Designing a small helical binder for a penicillinase repressor

The target was a penicillinase repressor from Lachnospiraceae, possibly one domain of the full protein. The site was mostly helical, with nonpolar residues set among charged and polar ones.

Target sequence: MKNLKLSNKEMDVMLVFWNSDEALASSDIPKIESSLNINTVRVAIKNLLKKSVIEVADIAQRGTVLTRTYRPTISFEDYLSGQLEHMNFNSLNLMSTLIRRETNDENLDELEKIIQEHRHSIK

Starting binder, 68 residues: MTKEEYKKKYKKFRKLQQKVFKKIMKKNGGLSIDEMILIALYLYAKATGDKEKMDEMMEEFKKYLEKN

A model of the two together, with the target as the first chain:
Amino acid sequence: MKNLKLSNKEMDVMLVFWNSDEALASSDIPKIESSLNINTVRVAIKNLLKKSVIEVADIAQRGTVLTRTYRPTISFEDYLSGQLEHMNFNSLNLMSTLIRRETNDENLDELEKIIQEHRHSIK
Amino acid sequence: MTKEEYKKKYKKFRKLQQKVFKKIMKKNGGLSIDEMILIALYLYAKATGDKEKMDEMMEEFKKYLEKN
Repeated sequence: MKNLKLSNKEMDVMLVFWNSDEALASSDIPKIESSLNINTVRVAIKNLLKKSVIEVADIAQRGTVLTRTYRPTISFEDYLSGQLEHMNFNSLNLMSTLIRRETNDENLDELEKIIQEHRHSIK
Repeated sequence: MTKEEYKKKYKKFRKLQQKVFKKIMKKNGGLSIDEMILIALYLYAKATGDKEKMDEMMEEFKKYLEKN
């Protein structure tokens, strides 16, 4: 997976998106994270669009105006996995150890379900 | 647990998680070994969906913030 580099402000904005269950307009973000001003958010969104880590989700009404809403194209977990891969962290070795020590059958069932769903998606 | 109780606990967890990962990802020089292990443990707990593992992650997040 390619190394995705985000500036500090881009990361702040991405964390707001990843923490949201809904697509967000640029004006929504300062209301959720008051440390981010609207001008910073707009610049970050422009750059995040160029990096293809967010996309336009819909056009929605906010008050009296129509505005774009955005959503992530990658999950936070996918982003984290990419960072570990970039650092050459041996996540497979650690994951294998955790699985072998796992005693909860429901957890093992969920992990197996993920594997099966992934196999179906790559066919 | 009721929907309201679950939402409240989940909101606390997401705030704590957000605070930790803001610190981790804003650091210069990349990730330390301890930070990479913390991330991997988080990813494993998330994949299982096990509420007890997520509670343990809350404690690991608190420990990280105390040290950093």

The binder's first helix lay against target Leu15, Asn19 and Phe76, and its second ran past target Glu77, Leu80, Phe89 and Leu98. All structures and binding effects here were computed, not measured, and could be mistaken. Every substitution was made in the binder, on the best design so far.

Trial 1. K46H with M57L was expected to weaken binding. In the second helix, Lys46 had formed a salt bridge with target Glu77, whereas histidine, shorter and mostly uncharged, only rested against it. Position 57, in the third helix, made no lasting contact either way. The lost charge pair was a possible cause, though neither substitution was tried alone.

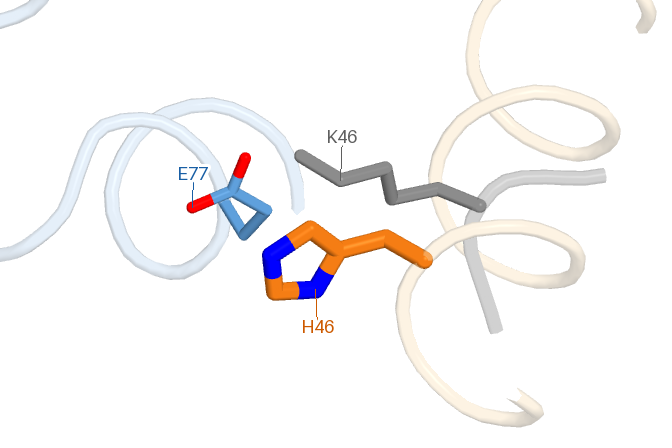
K46H beside target Glu77, with the old side chain gray, the new one orange and target residues blue. These views use one predicted model apiece and draw its polar contacts as dashes; the text follows the consensus of the predictions, so the two can differ.

Trial 2. If tested, M36A, Y44D and M54K together should bind less well than the starting design. Met36 had covered target Leu84, Met87 and Phe89, but alanine reached only Met87. Tyr44 had lain against target Met95, Leu98 and Leu111 and hydrogen-bonded to Glu102; aspartate, small and charged, kept none of this. Position 54 stayed off the interface. Reduced nonpolar cover probably mattered.

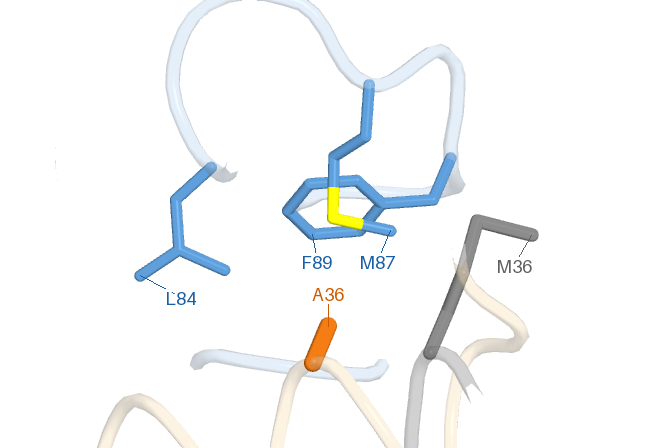
M36A with target Leu84, Met87 and Phe89.

Trial 3. Carrying R14K and Q17F, the binder was predicted to attach more firmly. In the first helix, Lys14 gave up arginine's hydrogen bonds to target Asn19, kept one to the Trp18 backbone and met Phe76. Gln17 had only grazed target Phe76, whereas phenylalanine lay against both it and Leu80, plausibly burying more nonpolar surface. Binder Lys11 also gained a salt bridge with target Asp21. Both substitutions were carried forward.

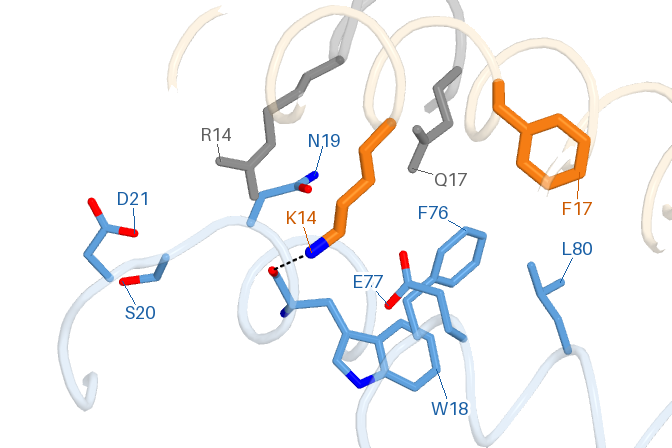
R14K and Q17F near target Trp18, Asn19, Phe76 and Leu80.

Trial 4. K14M, F17H, K27N and T48V were expected to weaken binding greatly. Methionine at 14 had no side-chain donor for the backbone of target Trp18, and the more polar His17 hardly reached target Phe76. Val48 kept threonine's contacts with target Asn107 and Leu111, and loop position 27 remained clear of the target, so suspicion fell on the first helix.

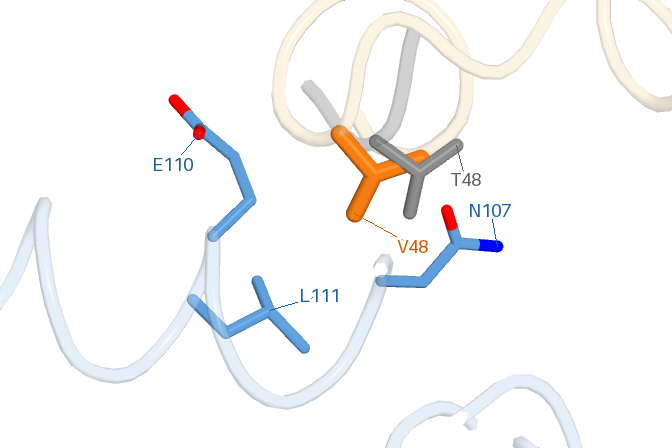
T48V with target Asn107, Glu110 and Leu111.

Trial 5. In a test, Y10W with K14Y should fall behind the best design so far. Tyr10 had brushed target Glu77, and tryptophan made no lasting contact. Tyr14 still met target Phe76 but lacked lysine's hydrogen bond to the Trp18 backbone. Larger rings had added no contacts at this end of the first helix.

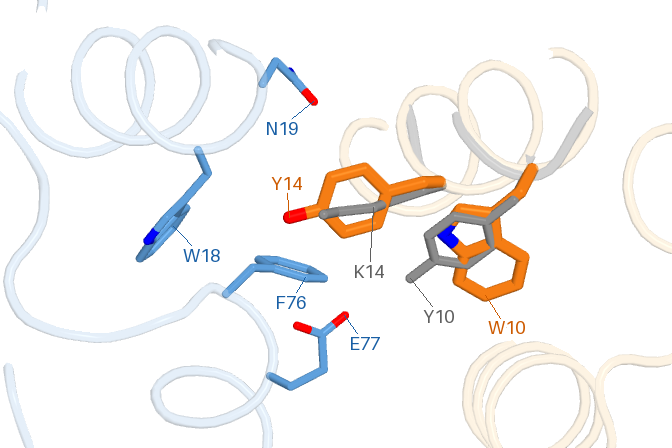
K14Y and Y10W near target Trp18, Phe76 and Glu77, with the old binder overlaid on the new pose.

Trial 6. With F17D, F21H, Y42F and L43V, the binder was predicted to attach far less firmly. It could not be placed reliably, so its new contacts were unknown. All four original residues had touched target Leu80, and Tyr42 had also hydrogen-bonded to Glu77. Putting charge and polarity against a nonpolar patch, while removing that hydroxyl, probably undermined the center of the interface.

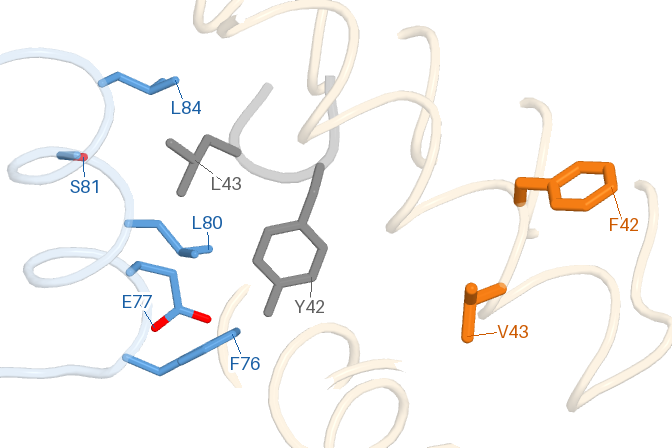
Y42F and L43V, overlaid on the earlier pose, near target Phe76, Glu77 and Leu80.

Trial 7. I39Y, Y42W and L43A were expected to reduce binding sharply. Tyr39 kept isoleucine's contacts with target Leu80 and Leu84. Trp42, however, lost tyrosine's contact with target Phe76 and its hydrogen bond to Glu77, while Ala43 no longer reached Leu80. This stretch of the second helix seemed to need the right shapes as well as nonpolar character.

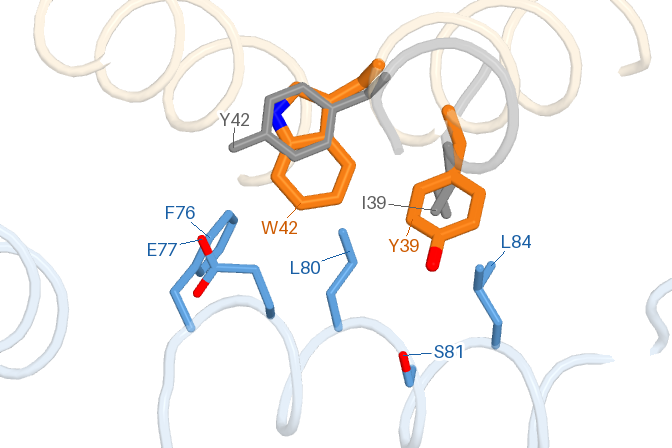
I39Y and Y42W near target Glu77, Leu80 and Leu84, with the old binder overlaid on the new pose.

Trial 8. Put to the test, K11H with Q18Y should trail the best design so far. His11 exchanged lysine's salt bridge with target Asp21 for hydrogen bonds to Asn19. Tyr18 touched target Leu15, Asn19 and Phe76 but lost glutamine's hydrogen bond. Neighboring binder residues suffered too, with Phe17 leaving target Leu80, which suggested that the helix had been nudged out of position.

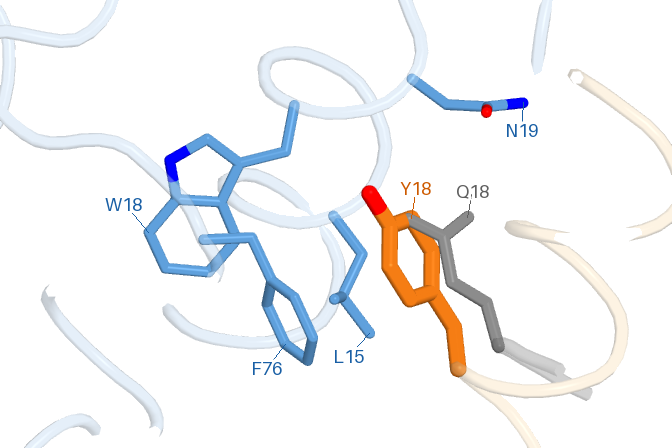
Q18Y among target Leu15, Trp18, Asn19 and Phe76.

Trial 9. Bearing Y10F, A40T, Y42K and K53F, the binder was predicted to hold much more loosely. No trustworthy bound arrangement emerged. Previously, Tyr10 had grazed target Glu77, Ala40 had touched Leu94, and Lys53 had paired with Glu102. Lysine at 42 might in principle pair with target Glu77, but it offered no ring for Phe76 and Leu80, making it a plausible culprit.

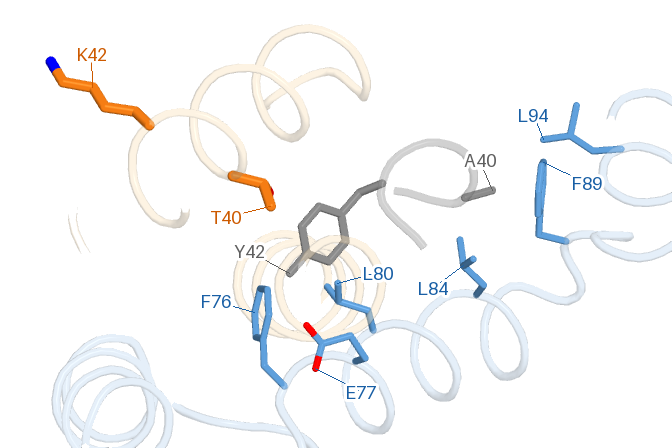
Y42K and A40T, overlaid on the earlier pose, near target Glu77, Leu80 and Leu94.

Trial 10. K14M with Y44I was expected to lower affinity. Met14 again lost the hydrogen bond to target Trp18 and the contact with Phe76. Ile44 retained only target Leu98, whereas the longer tyrosine had also reached Met95 and Leu111 and hydrogen-bonded to Glu102. Either loss could have contributed.

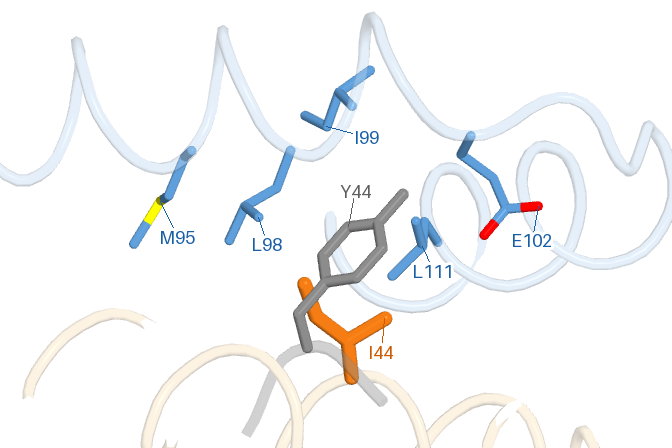
Y44I with target Met95, Leu98, Glu102 and Leu111.

Trial 11. If tested, M36K, I37E, I39M and K46H should come out ahead of the best design so far. Ile37 had scarcely touched target Leu94; glutamate lay against Phe89, hydrogen-bonded to Thr97 and formed a salt bridge with Arg100. Lys36 added target Met87 to its Phe89 contact, as lysine's long carbon chain allows. Met39 kept target Leu80 and Leu84, and His46 rested on Glu77, which lysine had by then only skimmed. The new polar pairing may have outweighed binder Tyr44's loss of target Met95, Glu102 and Leu111, but no substitution was isolated. All four were kept.

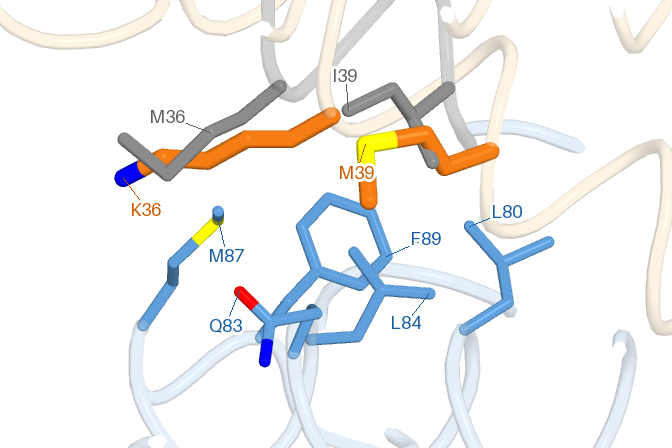
I39M and M36K with target Leu80, Leu84, Met87 and Phe89.

Trial 12. Carrying K26N, Y44F and K53L, the binder was predicted to attach less firmly. The shorter Asn26 nearly lost target Asn8, Phe44 touched target Leu98 as tyrosine had, and Leu53 gained a contact with target Arg101. These local changes explained little, but binder Glu37 lost its salt bridge with target Arg100, a possible indirect cost.

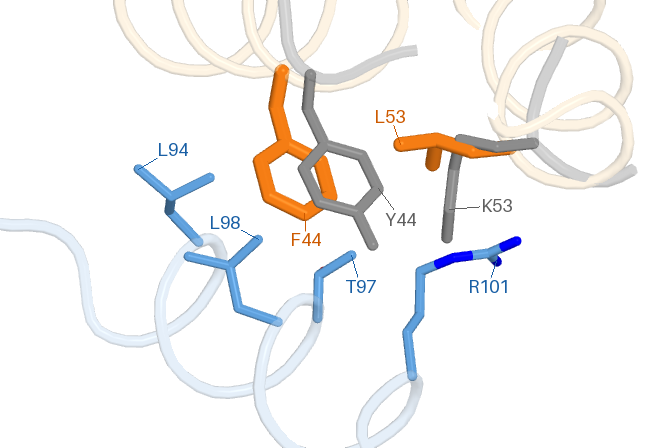
Y44F and K53L near target Leu98 and Arg101.

Trial 13. Y10W, K14Y, F17M and F21I were expected to weaken binding. Trp10 lost the hydrogen bond that Tyr10 now made to target Glu77. Tyr14 did bond to the target's Trp18 backbone this time, and Met17 preserved the contacts with Phe76 and Leu80. Ile21, however, lost target Met11 and Tyr79, suggesting that the broader phenylalanine filled that space better.

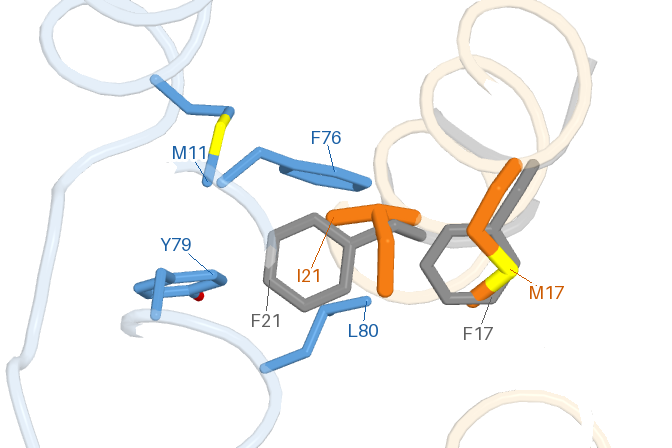
F21I and F17M with target Met11, Phe76, Tyr79 and Leu80.

Trial 14. In a test, F17V, L43Y, Y44F and M57K should bind less well than the best design so far. The short Val17 left target Leu80 and only skimmed Phe76. Tyr43 kept target Ser81 but lost leucine's contacts with Glu77 and Leu80, and Lys57 touched nothing consistently. Phe44 added target Glu102 and Leu111, apparently too little to offset the thinner cover on Leu80.

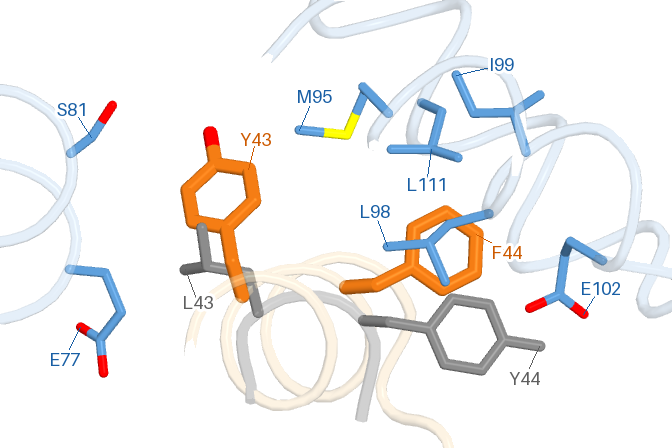
L43Y and Y44F near target Ser81, Leu98 and Leu111, with the old binder overlaid on the new pose.

Trial 15. With K26F, M39D, Y42R and H46F, the binder was predicted to attach far more weakly. Its position on the target was too uncertain to assign contacts. Lys26 had touched target Asn8, and His46 had touched Glu77. More tellingly, Met39 and Tyr42 had both covered target Leu80, where two charged replacements would probably be costly to bury.

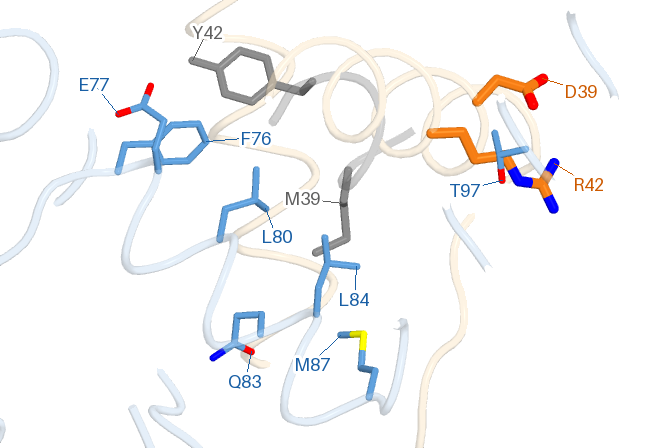
Y42R and M39D, overlaid on the earlier pose, near target Glu77, Leu80 and Leu84.

Trial 16. Y10R, Q18M, K36A and M57A were expected to leave binding about as it was. Arg10 lost the hydrogen bond to target Glu77, Ala36 lost target Met87, and Ala57 made no lasting contact. Met18 traded glutamine's hydrogen bond for broader packing on target Leu15, Trp18, Asn19 and Phe76. Gains and losses may have canceled, and the variant was not kept.

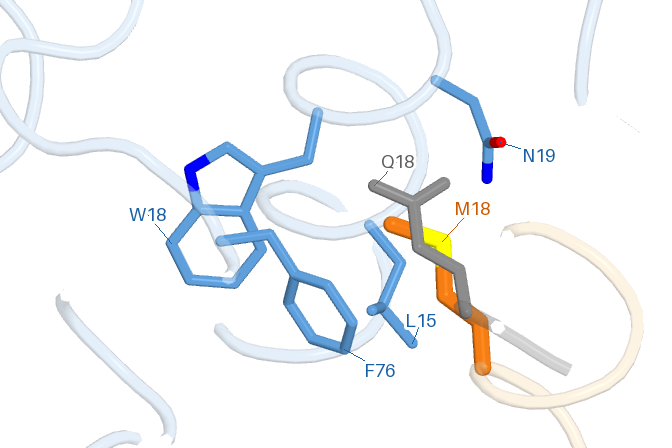
Q18M among target Leu15, Trp18, Asn19 and Phe76.

Trial 17. If tested, Q18L, L31V and M57L should outperform the best design so far. Leu18 lay against target Asn19 and Phe76, giving up glutamine's hydrogen bond and its Leu15 contact. Val31, in a loop, kept target Met87, while Leu57 lost a faint contact with target Arg101. These changes did not explain the gain, which may have been indirect: binder Lys26 paired with target Asp12, and binder Lys36 and Met39 made new contacts with target Met87. All three substitutions were retained.

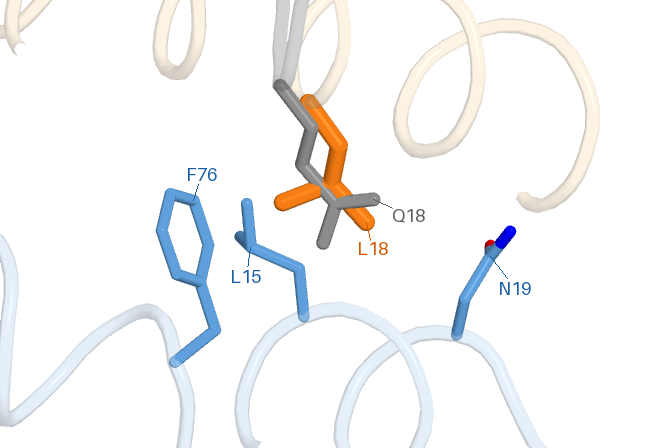
Q18L with target Leu15, Asn19 and Phe76.

Trial 18. Carrying Y10E, K36A and L43K, the binder was predicted to attach much less firmly. No dependable model of the complex resulted. Glutamate replaced a hydrogen-bond donor to target Glu77 with a like charge, alanine removed the chain spanning target Leu84, Met87 and Phe89, and lysine put a charge where Leu43 had met target Leu80. K36A had been tolerated in trial 16, so the other two were likelier causes.

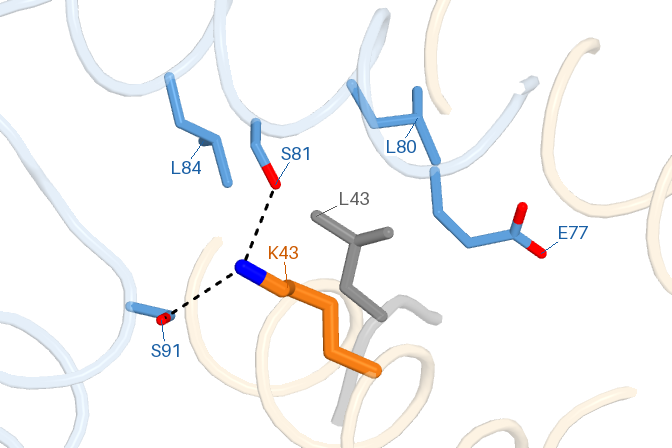
L43K, overlaid on the earlier pose, near target Glu77, Leu80 and Ser81.

The best design overall came from trial 17 and combined R14K, Q17F, Q18L, L31V, M36K, I37E, I39M, K46H and M57L. It was predicted to bind far better than the starting design, with a confidently modeled interface.

Final sequence: MTKEEYKKKYKKFKKLFLKVFKKIMKKNGGVSIDEKELMALYLYAHATGDKEKMDELMEEFKKYLEKN

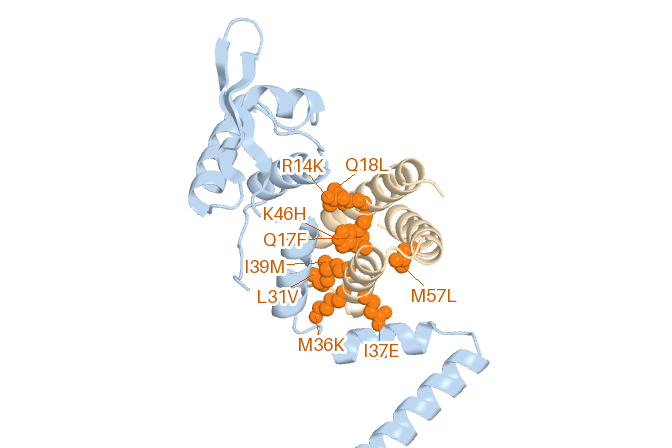
The final complex, with the target pale blue, the binder pale orange and side chains that differ from the start as orange spheres.

The predictions favored a nonpolar center over target Phe76, Leu80 and Leu84, built from binder Phe17, Phe21, Met39, Tyr42 and Leu43, with Leu18 alongside. Tyrosine suited position 42 by combining a ring with a hydrogen bond to target Glu77. Every variant that replaced it fared far worse, although each carried other substitutions too.

Around that center, the predictions favored long polar side chains with nearby partners: binder Lys11 with target Asp21, Lys14 with the Trp18 backbone, Lys22 and Lys26 with Asp12, Lys36 across Met87 and Phe89, and Glu37 with Thr97 and Arg100. Tyrosine remained preferred at binder position 44, beside target Leu98. Judged from these combined substitutions, the things to avoid were charges facing target Leu80, smaller side chains at binder positions 17, 21 and 43, and bulky rings at 14, 18 and 43.